The target was the ribosomal processing cysteine protease Prp from a Spirochaetota bacterium.

Target sequence: MITIIVQGIDVTNNHFSLSGSVFAVSITGHSGQASKGNDIVCAGVSALSQSVALALEYYEIAHSISQQEGLLEFSVNLDSLHDDKKIRCESLVSVFILGINEIRKQYPEFVRVSIKE

Starting binder sequence: SERLRRRLAFLRWLLRAYQDDARDLERMIERAEAEFDEDDEADRRDLRFARAMHEFTQIAIAVVEERIREVERELAQ

Structure prediction before any mutation:
């Protein structure tokens, strides 16, 4: 089971937007002990989340990126972003959420997404 | 340059993470191909997904390697 906790988004009617002062993501459960189906899902979530973290670092949007075995976390201080970086951040967040939802659609038993207030 | 050194450390960590993922995906693909039943929808889905993720991961490795070279060049200035 992969658990993804997202903070700093509002979801209304299957649309979402950035809200509040912090966007943050915590991804756990993608360890190397997975069964066959879980291994594949872990690889997909890992590739997507690592690519989003890379982009946030590349554009100097990330506030923090923290990584260890079985855990990836990243955050953005939304109050500190200029308008162009905020638009770029919204695009990257959209890619992440849409990608995670597509993986969850194909593998609903292996991915849980929770939105933290 | 402390900022550039932190960036380089992150990029090097990321490269290893993608390389580990690629090796895992290669093993998963070999296993899935060896056990493949073309009449099983789950087998078709899993193999298709694993192959797509492996290709994406190879592209990501190339991108990160180029970023590392760019940051190394900046540090050498």
């Amino acid at each position: 089971m992969i658990t993804i906790i997202v903070q700093g988004i509002d979801v209304t009617n299957n649309h979402f937007s950035l809200s509040g002062s912090v966007f943050a993501v915590s991804i756990t459960g993608h360890s190397g002990q997975a069964s066959k189906g879980n291994d594949i899902v872990c690889a997909g979530v890992s590739a997507l989340s690592q690519s989003v973290a890379l982009a946030l670092e590349y554009y100097e949007i990330a506030h923090s990126i923290s990584q260890q075995e079985g855990l990836l976390e990243f955050s953005v201080n939304l109050d500190s972003l200029h308008d162009d970086k905020k638009i770029r951040c919204e695009s990257l967040v959209s890619v992440f959420i849409l990608g995670i939802n597509e993986i969850r659609k194909q593998y609903p038993e292996f991915v849980r997404v929770s939105i933290k207030e | 340059s402390e900022r550039l050194r932190r960036r380089l450390a992150f990029l090097r960590w990321l490269l290893r993470a993608y390389q580990d993922d690629a090796r895992d995906l290669e093993r998963m693909i070999e296993r899935a191909e060896a056990e493949f039943d073309e009449d099983d929808e789950a087998d078709r889905r899993d193999l298709r997904f694993a192959r797509a993720m492996h290709e994406f991961t190879q592209i990501a490795i190339a991108v990160v390697e180029e970023r590392i070279r760019e940051v190394e060049r900046e540090l050498a200035q």

Every structure and binding outcome described here was predicted by computation, and none was measured.

The first design, p.Asp46Ile, left computed binding about unchanged. In the binder's second helix, Asp46 had rested against target Ile40 and hydrogen-bonded to target Tyr107. Isoleucine could not form that bond and touched target Lys36 instead. Binder Arg45 also lost its hold on target Gln106 and Tyr107, but new contacts along the first helix may have compensated. The starting design remained the current lead.

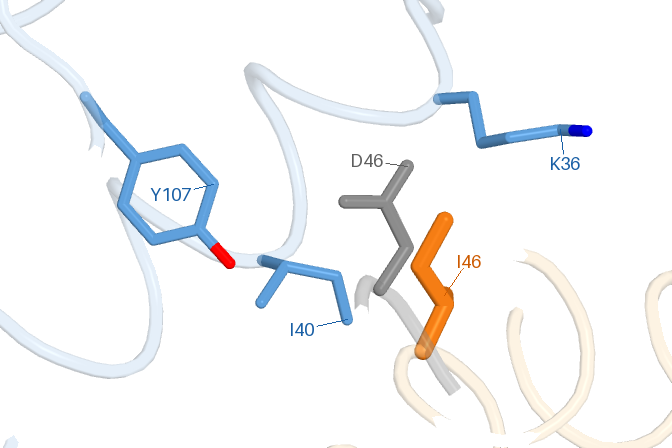
Binder p.Asp46Ile beside target Lys36, Ile40 and Tyr107, with the old side chain in gray, the new one in orange and target residues in blue. In every panel, a dashed line is a polar contact in that particular model; the description keeps to bonds found in a majority of the models.

The design p.Tyr18Phe/p.Met53Val outperformed the current lead in silico by a wide margin. Tyr18, in the first helix, had lain against target Gln50 and hydrogen-bonded to the side chain and backbone of target Ser51. Phenylalanine kept the Gln50 contact without those bonds. In the second helix, Met53 had touched target Gly44, whereas valine reached both Ala43 and Gly44. Burying a hydroxyl may have cost more than its bonds returned, or the compact valine may have fitted better over these small residues. Neither substitution was tested alone, and both were carried forward.

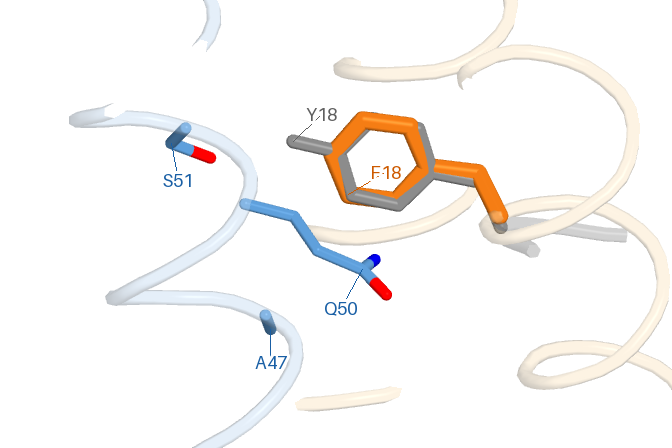
Binder p.Tyr18Phe with target Ala47, Gln50 and Ser51.

With p.Phe10Ile/p.Phe18His, computed binding fell sharply. The ring of Phe10, in the first helix, had spanned target Ala53, Leu54, Glu57 and Ile65, of which isoleucine retained only Glu57. At binder position 18, the more polar histidine merely grazed target Ala47, Gln50 and Ser51. Both sites lost close packing, so either could have caused the decline. The pair was dropped.

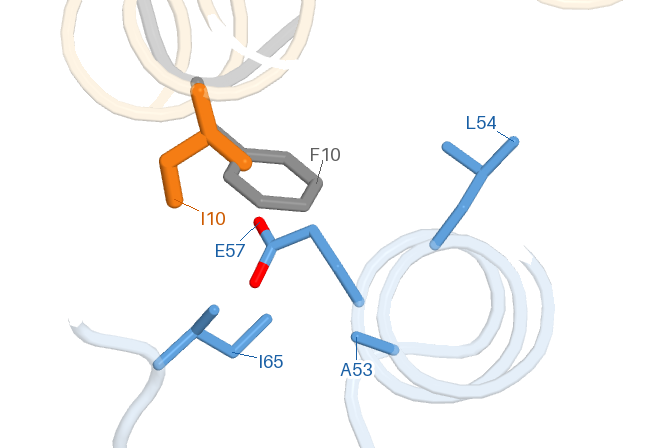
Binder p.Phe10Ile with target Ala53, Leu54, Glu57 and Ile65.

The single substitution p.Ala50Asp was predicted to destabilize the complex severely. Ala50, in the binder's second helix, had sat against target Ile40. With aspartate there, no reliable binding arrangement emerged, so its contacts could not be read. A carboxylate pressed against a hydrocarbon side chain would give up water without gaining a partner, a plausible cause. Alanine stayed in the current lead.

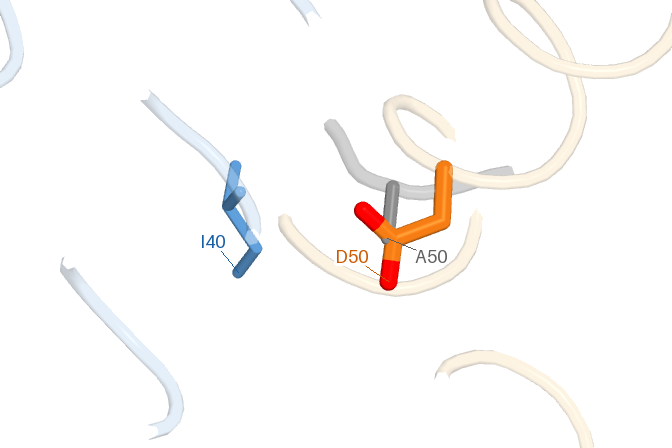
Binder p.Ala50Asp with target Ile40.

Next, p.Arg3Glu/p.Phe49Ile underperformed in silico. Arg3, near the start of the binder, had formed a salt bridge with Glu60 in a target loop, while glutamate, carrying the same charge as that partner, made no lasting contact. Phe49, in the second helix, had fitted among target Ile40, Gly44, Ile103 and Tyr107, but isoleucine reached only Ile40 and Tyr107. The lost charge pair and the less complete filling could both have mattered, and neither substitution was kept.

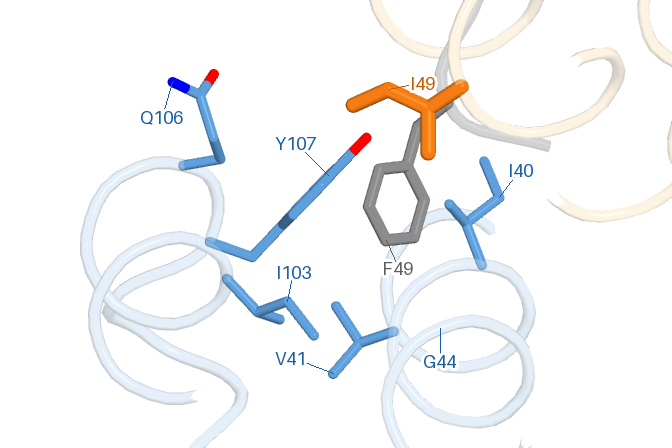
Binder p.Phe49Ile with target Ile40, Val41, Gly44, Ile103, Gln106 and Tyr107.

Computed binding went up with p.Ala60Met. Alanine at this second-helix position had made no consistent contact with the target, whereas the long, flexible methionine reached target Ser51, probably filling a gap. The first helix gained too: binder Phe10, Leu11 and Trp13 met target His63, Glu57 and Ile65, respectively, although binder Val53 lost target Ala43. This design became the current lead.

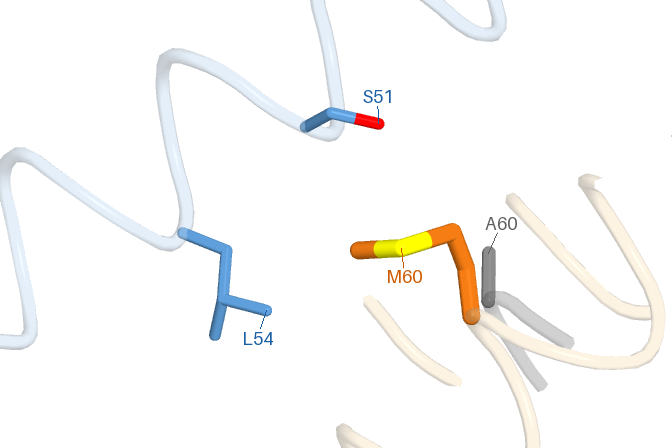
Binder p.Ala60Met with target Ser51 and Leu54.

The pair p.Asp21Val/p.Ala50Val was predicted to stabilize the complex. Asp21, in the first helix, had hydrogen-bonded to target Ser46 and Gln50, and valine traded those bonds for nonpolar contact with target Ala43. At binder position 50, valine kept alanine's partner, target Ile40, while offering more hydrophobic surface. Binder Ala17 and the backbone of binder Phe18 also gained contacts with target Gln50. Removing a charge from a largely nonpolar patch may have helped, but the two effects could not be separated. Both valines joined the current lead.

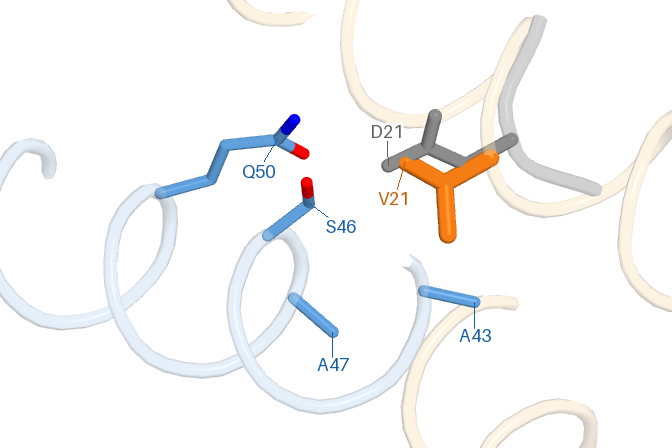
Binder p.Asp21Val with target Ala43, Ser46, Ala47 and Gln50.

The design p.Phe49Trp/p.Thr57Phe fell far short of the current lead in silico. Binder Phe49 had occupied the pocket between target Ile40, Gly44, Ile103 and Tyr107, and Thr57, farther along the same helix, had only brushed target Ala47. With both enlarged, the binder could not be placed on the target with confidence. Crowding at either site was a reasonable guess, though no contacts were available to confirm it. Both substitutions were discarded.

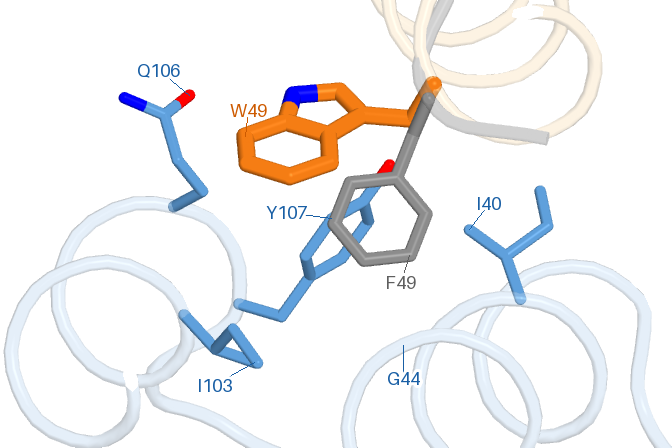
Binder p.Phe49Trp with target Ile40, Gly44, Ile103, Gln106 and Tyr107.

For p.Arg7Lys, predicted stability held roughly level. Arg7, in the first helix, had formed salt bridges with target Glu57 and Glu60 and a hydrogen bond to the Glu57 backbone. Lysine preserved all of these, suggesting that a long, positively charged side chain of either kind suited this acidic patch. The current lead kept its arginine.

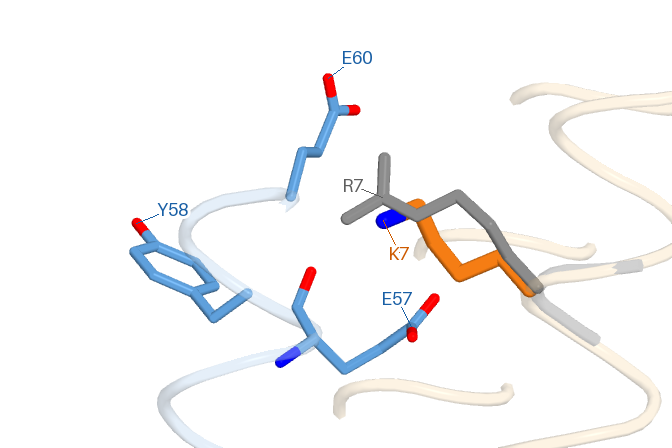
Binder p.Arg7Lys with target Glu57, Tyr58 and Glu60.

Computed binding dropped steeply with p.Arg7Asn/p.Phe18Leu. The short, neutral asparagine lost arginine's salt bridges and scarcely reached target Glu57. Leucine still touched target Gln50, but the backbone hydrogen bond from binder position 18 disappeared, as did binder Ala17's contact with Gln50. Loss of the charge and loss of the flat ring were both plausible causes, and the design was set aside.

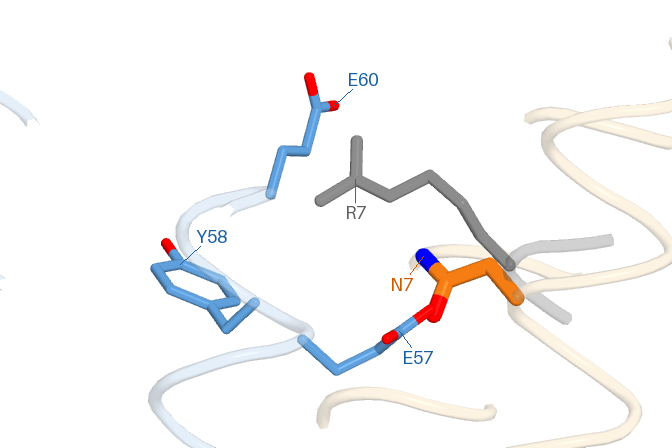
Binder p.Arg7Asn with target Glu57, Tyr58 and Glu60.

On its own, p.Phe18Ser was predicted to destabilize the complex. Serine hydrogen-bonded to target Gln50, as did the backbone of binder Ala17, but neither residue retained its packing against that glutamine. The added polar contacts apparently could not replace the surface that the ring had covered. Phe18 was retained.

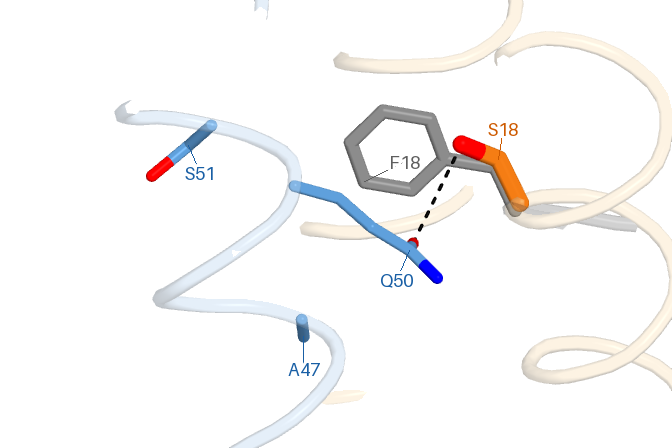
Binder p.Phe18Ser with target Ala47, Gln50 and Ser51.

The design p.Leu11Ile/p.Phe18Trp underperformed heavily in silico. In the first helix, isoleucine touched target Glu57 just as leucine had. Tryptophan extended phenylalanine's reach from target Gln50 to Ala47 and Ser51, yet binder Phe56 and Met60 both lost Ser51, and binder Ala17 lost Gln50. The larger ring may have displaced its neighbors, although isoleucine's weaker preference for helices could also have contributed. The current lead stood.

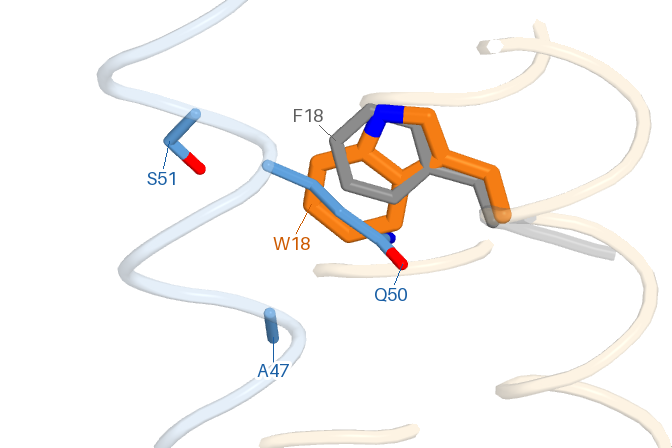
Binder p.Phe18Trp with target Ala47, Gln50 and Ser51.

With p.Phe49Leu alone, computed binding went down by a large amount. Leucine retained target Ile40 and Tyr107 but missed Gly44 and Ile103, as isoleucine had earlier. Distant contacts also slipped, including those of binder Phe10 with target His63 and binder Trp13 with target Ile65. Hydrophobicity alone seemed insufficient here, and the phenyl ring probably supplied the reach and flat shape needed to lie over the glycine. The substitution was not adopted.

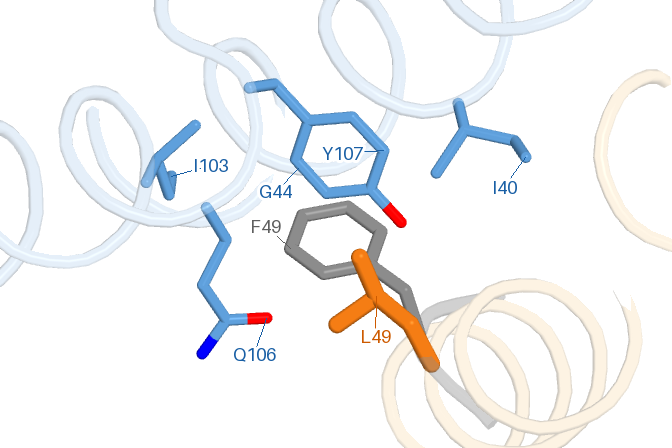
Binder p.Phe49Leu with target Ile40, Gly44, Ile103, Gln106 and Tyr107.

A less stable complex was predicted for p.Phe10Leu/p.Val50Leu. Binder Phe10 had covered target Ala53, Glu57, His63 and Ile65, while leucine touched only Glu57. At binder position 50, leucine still met target Ile40, but nearby binder Met28 lost target Ala43, and binder Arg31 lost target Lys36 and its salt bridge with Asp39. Too little bulk at the first site or too much at the second could have been responsible. Neither was carried forward.

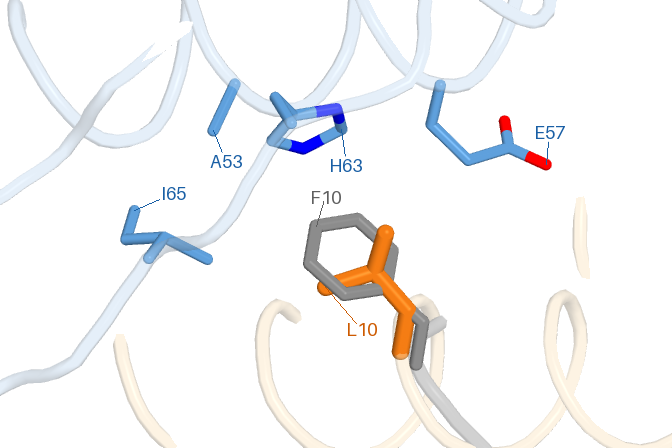
Binder p.Phe10Leu with target Ala53, Glu57, His63 and Ile65.

The design p.Val53Leu performed on a par with the current lead in silico. Valine had rested on target Gly44, and leucine shifted to neighboring Ala43. Binder Phe18 lost its backbone bond to target Gln50 and binder Phe56 lost target Ser51, with no evident net penalty. This shallow site appeared to accept either aliphatic side chain, and valine stayed.

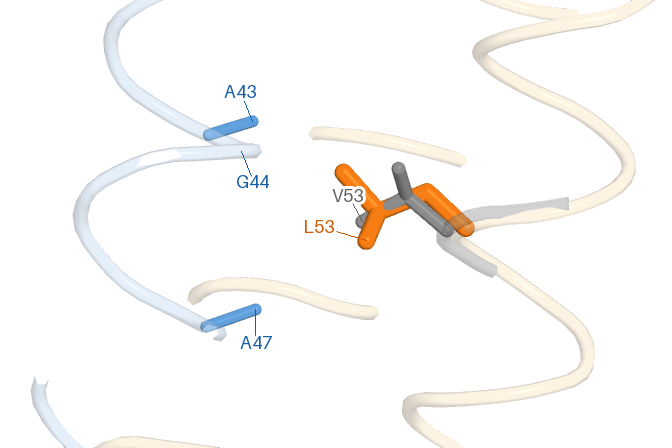
Binder p.Val53Leu with target Ala43, Gly44 and Ala47.

The combination p.Met28Glu/p.Phe49Met was predicted to destabilize the complex strongly. Met28, in the first helix, had covered target Asp39, Ile40 and Ala43. Glutamate touched only Asp39, bringing like charges together. At binder position 49, methionine missed target Gly44 and Ile103, repeating the pattern of the other nonaromatic replacements. Both probably hurt, in unknown proportions, and the current lead was unchanged.

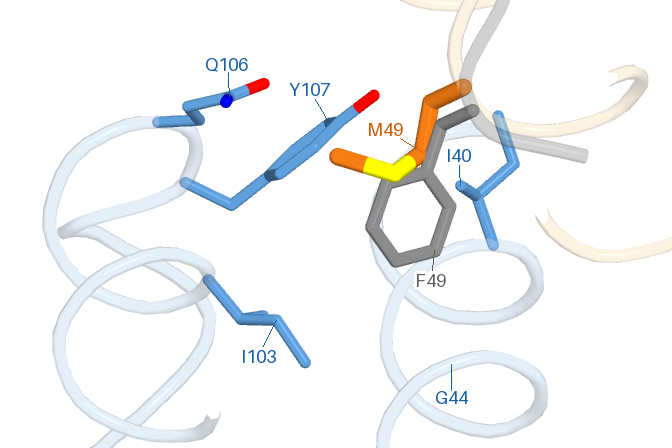
Binder p.Phe49Met with target Ile40, Gly44, Ile103, Gln106 and Tyr107.

The best design overall was p.Tyr18Phe/p.Asp21Val/p.Ala50Val/p.Met53Val/p.Ala60Met, which far outperformed the starting binder in silico and had a confidently predicted interface.

Final binder sequence: SERLRRRLAFLRWLLRAFQDVARDLERMIERAEAEFDEDDEADRRDLRFVRAVHEFTQIMIAVVEERIREVERELAQ

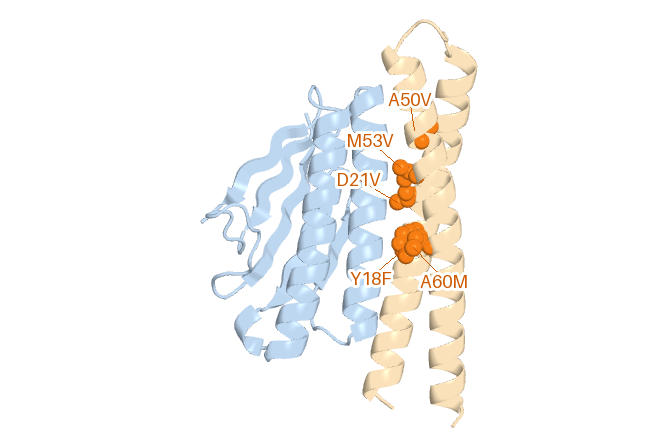
The final complex, with the target in pale blue, the binder in pale orange and side chains differing from the start as orange spheres.

Taken together, the predictions favored a helix pair with a nonpolar center and complementary charges at its ends. The clearest preferences were for phenylalanine at binder position 49, among target Ile40, Gly44, Ile103 and Tyr107, and at position 18, against target Gln50. Every design that replaced either ring underperformed in silico. Phenylalanine also seemed preferable at binder position 10, beside target Ala53 and Ile65, although it was only replaced alongside other substitutions.

Around these rings, the predictions favored methionine at binder position 60, reaching target Ser51, and valine or leucine at position 53. On evidence from paired substitutions, they also supported valine at binder positions 21 and 50 and methionine at 28, covering target Ile40 and Ala43. Arginine or lysine at binder position 7 suited target Glu57 and Glu60, while position 46 tolerated either aspartate or isoleucine. The modelled outcomes argued most directly against a charge facing target Ile40 and against shrinking binder Phe18 or Phe49. More tentatively, they discouraged acidic residues beside target Asp39 or Glu60, and tryptophan where phenylalanine already fitted.